We begin with a nanobody, a single antibody domain, sitting against a YCII-related domain-containing protein from Actinomycetes. No structure or outcome here comes from an experiment; all are computed predictions.

Here is the target: MATFAVTYTYSDATTAGRDEHRPRHVEFLKSVFEEGLLVKSGPFGPEEAPGALLIIKGENKVEVETLMNRDPFHQNNLIDQREIRQWNIFFGADQN

And here is the starting binder: EVQLVESGGGLVQAGGSLRLSCVASGIISNLIWMAWYRQPPGNERDWVATIYGGKTTYADSVKGRFTVSRDNAKNTLYLQMNSLEPEDTATYYCWDDLRAIWGQGTLVTVSS

Modelled complex:
């Protein structure tokens, strides 16, 4: 199973929509975490361009894309740009 | 563990005001990303207001009437609701985004 860096870029135009859908978005992420597929995630800090980083396990990029298509933020067109890239861990492998 | 307990709901006439409180219990060092949601009878839970790092945002339906604020010394999130309308009738829930937890809710009924 490989590790993927998923990045979301948000526009300010979707701030209210993201707040509206955030509990369902978080419930989705909790389910992925409980399945053992979400390693870490969180929004970028307030001084950064709005966005998030999610570290996801999957067999390949297509599997990760399919999983992340279930995110309510994706389903409601609240993500300006989503990038999914395989991520090779040099330091911190097998750590929380 | 952290628990959120809302209070301050009740019956109020249209045009009236209420102040809701959400007290966080347990060991809590900050309430950085908190929000209020509401669930009208028979409907889905709707976002009302968010406070994040001192920034506040509001749903269009409550702008200018509702104010979210925070007292970190008391571990308390507030929602001041003014100029209440019957459409504001709902159970109001407090949300802590960092911990992904809900409060139990407090019922607000606005009569015409």

Residues are numbered sequentially along each chain, not by an antibody scheme. The binder's framework lies along a target helix, with Trp47 against Ala16, Asp19 and Glu20. Tyr37 hydrogen-bonds to the backbone of the target's Asp19 and, like Trp102, rests on its Pro23.

The binder's three variable loops complete the site. In CDR1, Trp33 meets the target's Arg22 and Pro43. In CDR2, Tyr52 leans on Pro46 in a target loop, while Thr57 hydrogen-bonds to Asp19. In CDR3, Trp95, Asp97 and Ala100 cover the target's Arg22, Pro23 and Val26 between them. This design is our current lead, and each variant is compared with the lead of the moment.

Our first variant has asparagine in place of Asp97, the CDR3 residue lying against the target's Arg22. When this mutation is applied, predicted binding persists essentially unchanged, so we keep the current lead. Asparagine rests on Arg22 just as aspartate does, which suggests that the negative charge contributes little from such a short side chain.

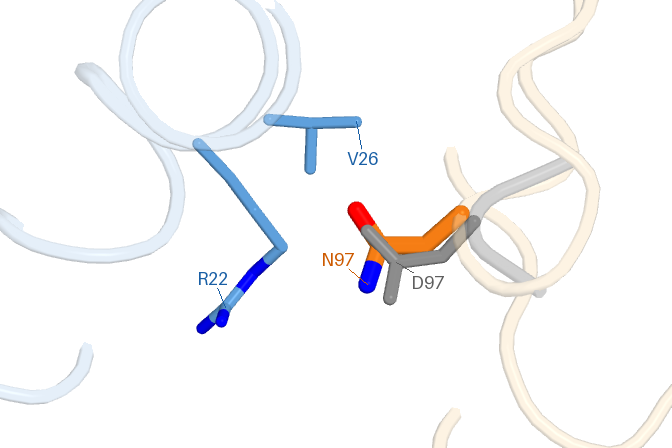
Asparagine in place of Asp97 near the target's Arg22 and Val26, with the old side chain gray, the new one orange and target residues blue. Each close-up shows one of several predicted models, with close polar atoms joined by dashes; the text counts only contacts that most of the models share.

Next comes isoleucine in place of Tyr52, whose ring in CDR2 leans on the target's Pro46. This variant shows reduced predicted binding, and we leave it behind. Its position on the target becomes uncertain. Aromatic rings stack well on proline, and a branched aliphatic side chain is probably a poor substitute.

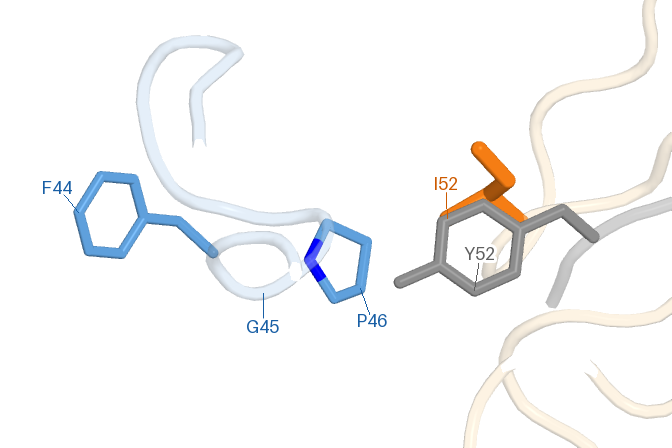
Isoleucine in place of Tyr52, beside the target's Phe44, Gly45 and Pro46.

Also in CDR2, we try aspartate in place of Thr50, which only grazes the target's Asp19. Adding this mutation should make binding far weaker, and no reliable arrangement of the complex emerges. Repulsion between neighboring carboxylates could contribute, though so could the loss of threonine's particular shape.

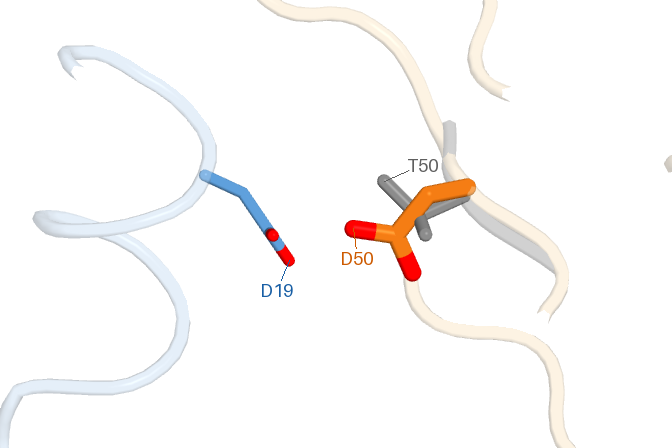
Aspartate in place of Thr50 near the target's Asp19, with the variant laid onto the earlier design's pose.

Now take glutamate in place of Asp97, again the residue against the target's Arg22. Under this mutation, predicted affinity moves upward, and the variant becomes the current lead. Glu97 keeps the packing and adds a salt bridge to Arg22. Its extra methylene group probably gives the charge the reach that aspartate lacks.

The binder also shifts. Its Arg45 meets the target's Pro23, Tyr52 hydrogen-bonds to the backbone of Pro46, and Trp95 trades Pro23 for Arg22. Meanwhile Trp33 leaves Arg22, and Thr57 loses its bond to Asp19.

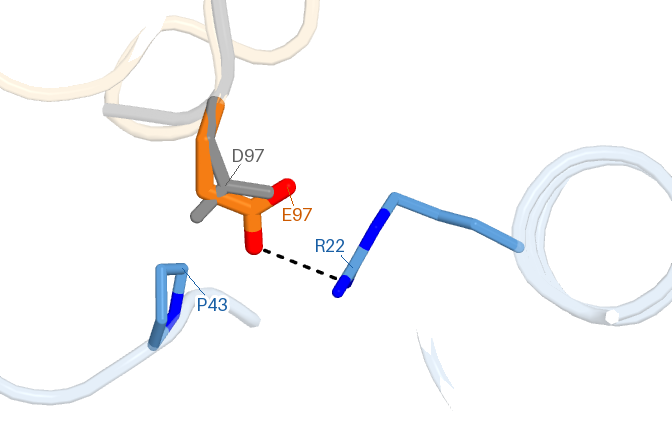
Glutamate in place of Asp97 near the target's Arg22 and Pro43, with the old binder laid onto the new pose.

With Glu97 carried forward, we put isoleucine in place of Trp33, a CDR1 residue that now has no lasting contact with the target. The modelled grip loosens greatly, the binder cannot be placed with confidence, and we drop the variant. Contacts with the target do not explain this; perhaps the large ring supports neighboring binder residues in this arrangement.

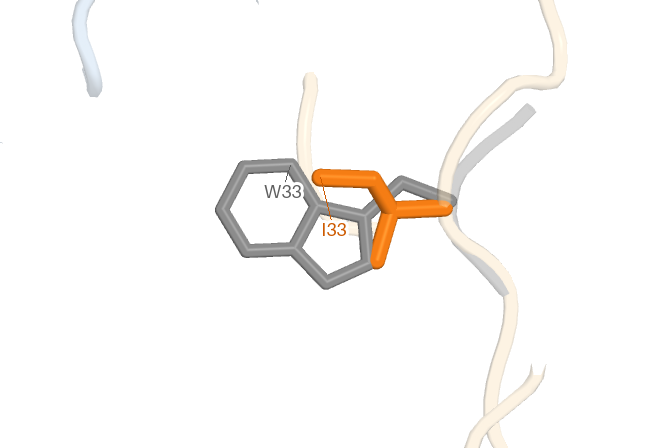
Isoleucine in place of Trp33, with the variant laid onto the earlier design's pose and no target residue close enough to draw.

Over in CDR3, consider phenylalanine in place of Leu98, which brushes the target's Pro43 and Pro46. With this mutation, the binder is predicted to end up binding worse. The ring does settle on Pro43, but the pose moves. Trp33 and Thr57 regain their original contacts with Arg22 and Asp19, and Tyr52 switches its hydrogen bond to the backbone of the target's Phe44. Arg45 comes off Pro23 and Trp95 off Arg22. Extra hydrophobic contact here seems not to pay.

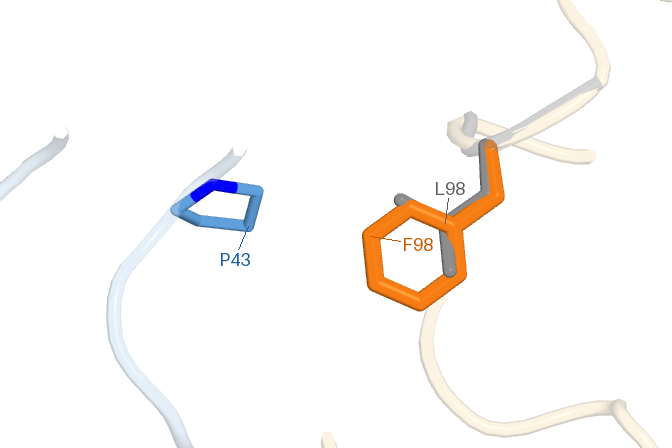
Phenylalanine in place of Leu98 near the target's Pro43, with the old binder laid onto the new pose.

Then we have lysine in place of Thr50, which in the current lead hydrogen-bonds to the target's Asp19. When this mutation is applied, predicted binding weakens sharply, and the docking becomes unreliable. A positive charge might seem a natural partner for Asp19, yet it fares badly, as the negative one does. That points toward size and shape more than charge.

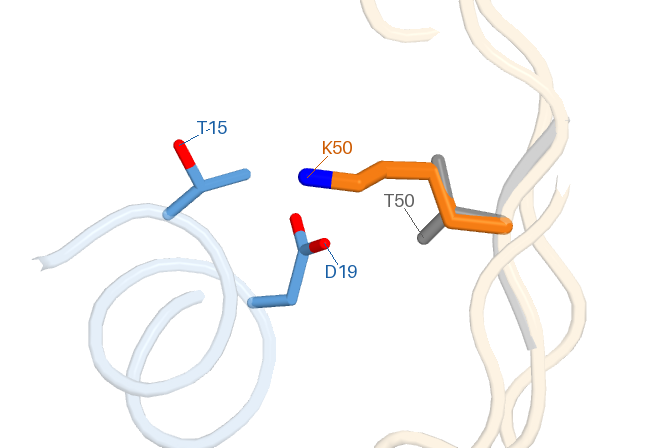
Lysine in place of Thr50 near the target's Thr15 and Asp19, with the variant laid onto the earlier design's pose.

The next variant carries isoleucine in place of Ala100, a CDR3 residue that keeps no regular hold on the target in the current lead. It shows reduced predicted binding. Isoleucine reaches the target's Val26, and as the binder shifts, Trp33 meets Arg22 while Thr50 and Thr57 engage Asp19. However, Arg45 loses Pro23, Trp95 loses Arg22, and Tyr52 gives up its bond to Pro46. The added bulk may nudge the binder into a less favorable fit.

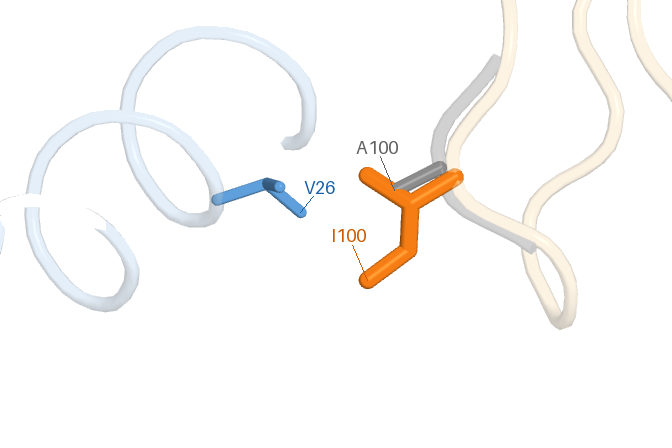
Isoleucine in place of Ala100 near the target's Val26, with the old binder laid onto the new pose.

What about asparagine in place of Thr50, the hydrogen-bond partner of the target's Asp19? Adding it should make binding much weaker. Once again, no trustworthy pose is found. Asparagine is neutral and can donate hydrogen bonds, so polarity alone seems insufficient. All three replacements are longer than threonine, suggesting a tight space suited to its short, branched shape and hydroxyl.

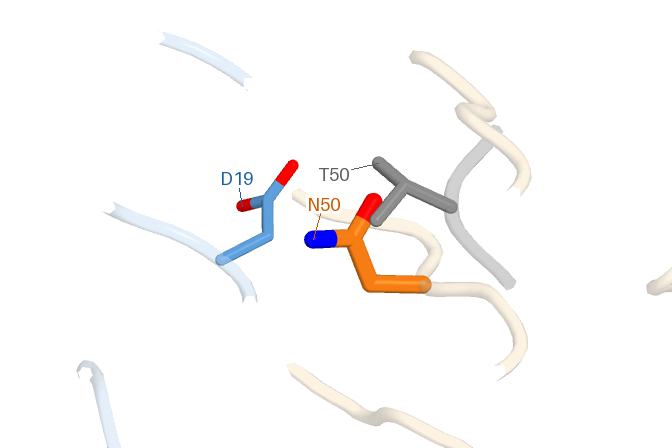
Asparagine in place of Thr50, beside the target's Asp19.

We turn to phenylalanine in place of Tyr52, which both rests on the target's Pro46 and hydrogen-bonds to its backbone. Under this mutation, predicted affinity hardly moves, and the current lead stands. The ring stays on Pro46 without the hydrogen bond. A shift restores the original contacts of Trp33 and Thr57, but costs those of Arg45 with Pro23 and Trp95 with Arg22, along with a salt bridge from the binder's Glu44 to the target's Arg24. The ring appears to matter more than the hydroxyl.

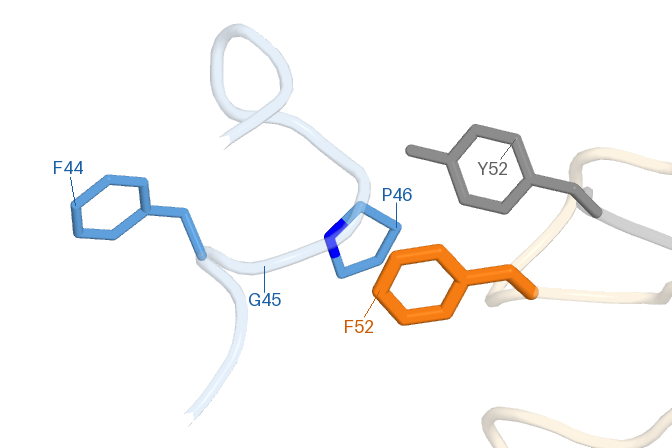
Phenylalanine in place of Tyr52, beside the target's Phe44, Gly45 and Pro46.

Now we put serine in place of Trp95, which spans the target's Arg22 and Val26 from CDR3. The modelled grip neither tightens nor loosens appreciably, so tryptophan stays. Serine makes no lasting contact, and the repositioned binder loses the interactions of Glu44 and Arg45, plus Tyr37's bond to Asp19. In exchange, Trp33 meets Arg22, Thr50 packs against Asp19, and Tyr52 bonds to the backbone of the target's Phe44. These gains may offset the missing ring.

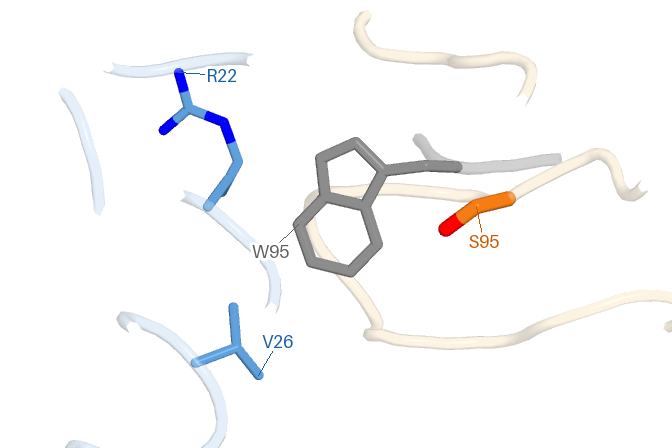
Serine in place of Trp95, near the target's Arg22 and Val26.

Next is methionine in place of Tyr52, the ring that leans on and bonds to the target's Pro46. Here the binder is expected to end up binding worse. Methionine only skims Pro46, and the binder's Trp47 loses touch with Ala16. A flexible hydrophobic chain apparently cannot stand in for a flat ring.

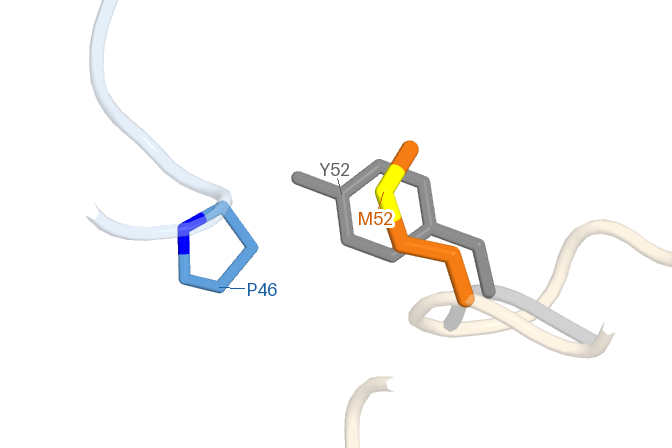
Methionine in place of Tyr52, beside the target's Pro46.

Further along CDR2, we try isoleucine in place of Thr57, which has only a glancing contact with the target's Asp19 in the current lead. With this mutation applied, predicted binding weakens, and the binder's placement is in doubt. Threonine hydrogen-bonds to Asp19 in several related poses, so a larger, oily side chain probably suits this spot poorly.

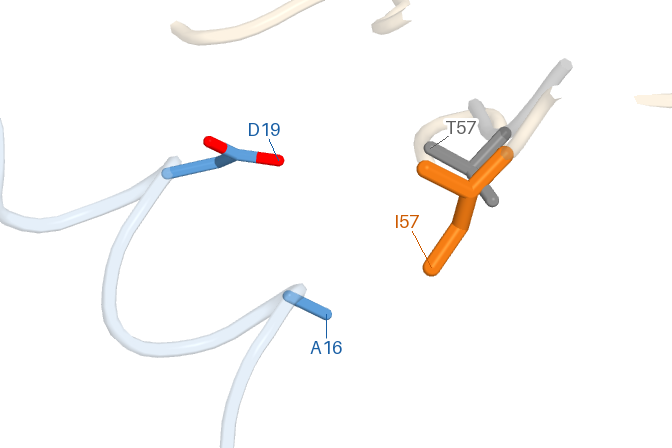
Isoleucine in place of Thr57, near the target's Ala16 and Asp19.

Then comes alanine in place of Tyr52, our contact with the target's Pro46 and its backbone. This variant shows greatly reduced predicted binding and has no dependable pose. The series suggests that an aromatic ring serves best, other large hydrophobic groups do less, and a lone methyl leaves the proline uncovered.

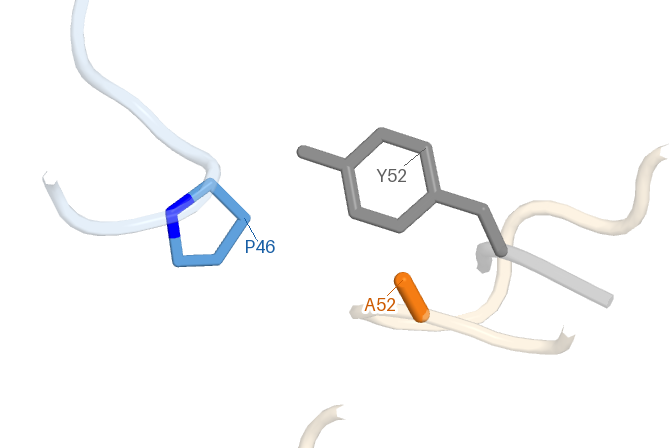
Alanine in place of Tyr52, beside the target's Pro46.

Back in CDR3, we put lysine in place of Leu98, which lightly touches the target's Pro43 and Pro46. Adding this mutation should make binding far tighter, and this variant becomes the current lead. Lysine itself makes no persistent contact, so direct interaction does not explain the gain.

The pose changes, however. Trp33 returns to Arg22, and Tyr52 settles against the target's Gly45 and moves its hydrogen bond from Pro46 to the backbone of Phe44. The binder's Glu44 and Arg45 let go of Arg24 and Pro23. Since phenylalanine causes some of the same changes yet fares worse, a flexible, water-loving side chain may simply suit this edge better.

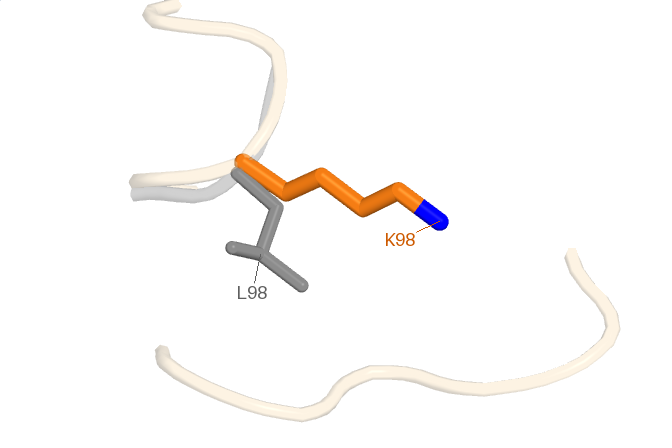
Lysine in place of Leu98, with the old binder laid onto the new pose and no target residue close enough to draw.

With Glu97 and Lys98 both aboard, we revisit isoleucine in place of Trp33, whose ring now lies against the target's Arg22 and Pro43. Under this mutation, predicted affinity rises, and we have a new current lead. Isoleucine keeps both contacts, perhaps fitting more easily between them. The same mutation is very damaging with Leu98 present, so its effect depends on position 98, possibly through the change in pose.

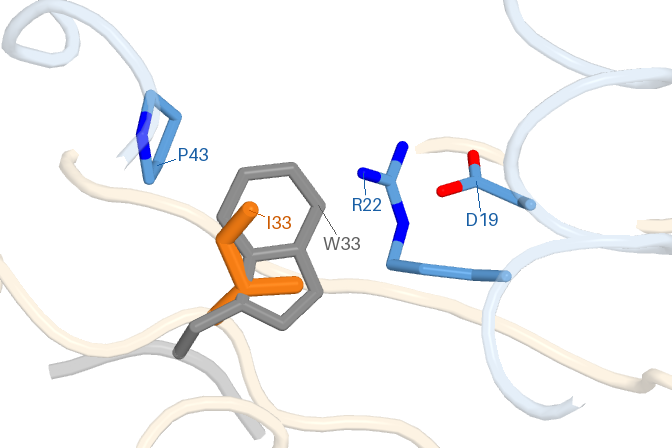
Isoleucine in place of Trp33, near the target's Asp19, Arg22 and Pro43.

Nearby in CDR1, consider asparagine in place of Leu31, which rests on the target's Pro46. The modelled grip stays about the same, and we keep leucine. Asparagine scarcely reaches the proline, so this contact is probably a minor one.

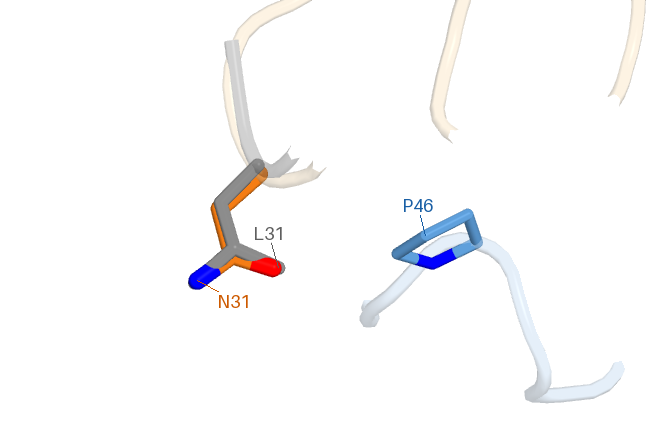
Asparagine in place of Leu31, beside the target's Pro46.

The best design overall therefore carries Ile33, Glu97 and Lys98. It has a confidently modelled interface and is predicted to bind far better than the starting design.

Its sequence is: EVQLVESGGGLVQAGGSLRLSCVASGIISNLIIMAWYRQPPGNERDWVATIYGGKTTYADSVKGRFTVSRDNAKNTLYLQMNSLEPEDTATYYCWDEKRAIWGQGTLVTVSS

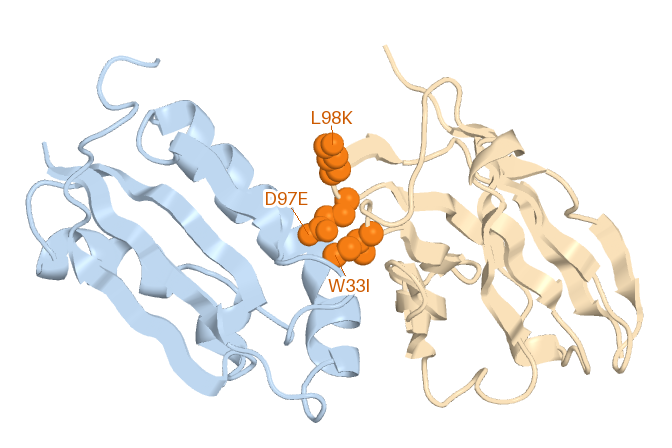
The whole final complex, with the target pale blue, the binder pale orange and the side chains that differ from the start as orange spheres.

So what does this target want? Along its helix, the predictions favor an acid at binder position 97 long enough to pair with Arg22, and short hydroxyl-bearing threonines at 50 and 57 facing Asp19. The binder's Tyr37, Trp47 and Trp102 supply aromatic packing on that helix, though they remain untested, while Trp95 appears replaceable. Against the target's loop from Phe44 to Pro46, the predictions favor an aromatic ring at binder position 52. They also favor lysine at 98 and, with that lysine present, isoleucine at 33 against the target's Arg22 and Pro43.

They argue against longer side chains at 50, whatever the charge, against losing the ring at 52, and against added hydrophobic bulk at 57, 98 or 100, even where it makes a new contact.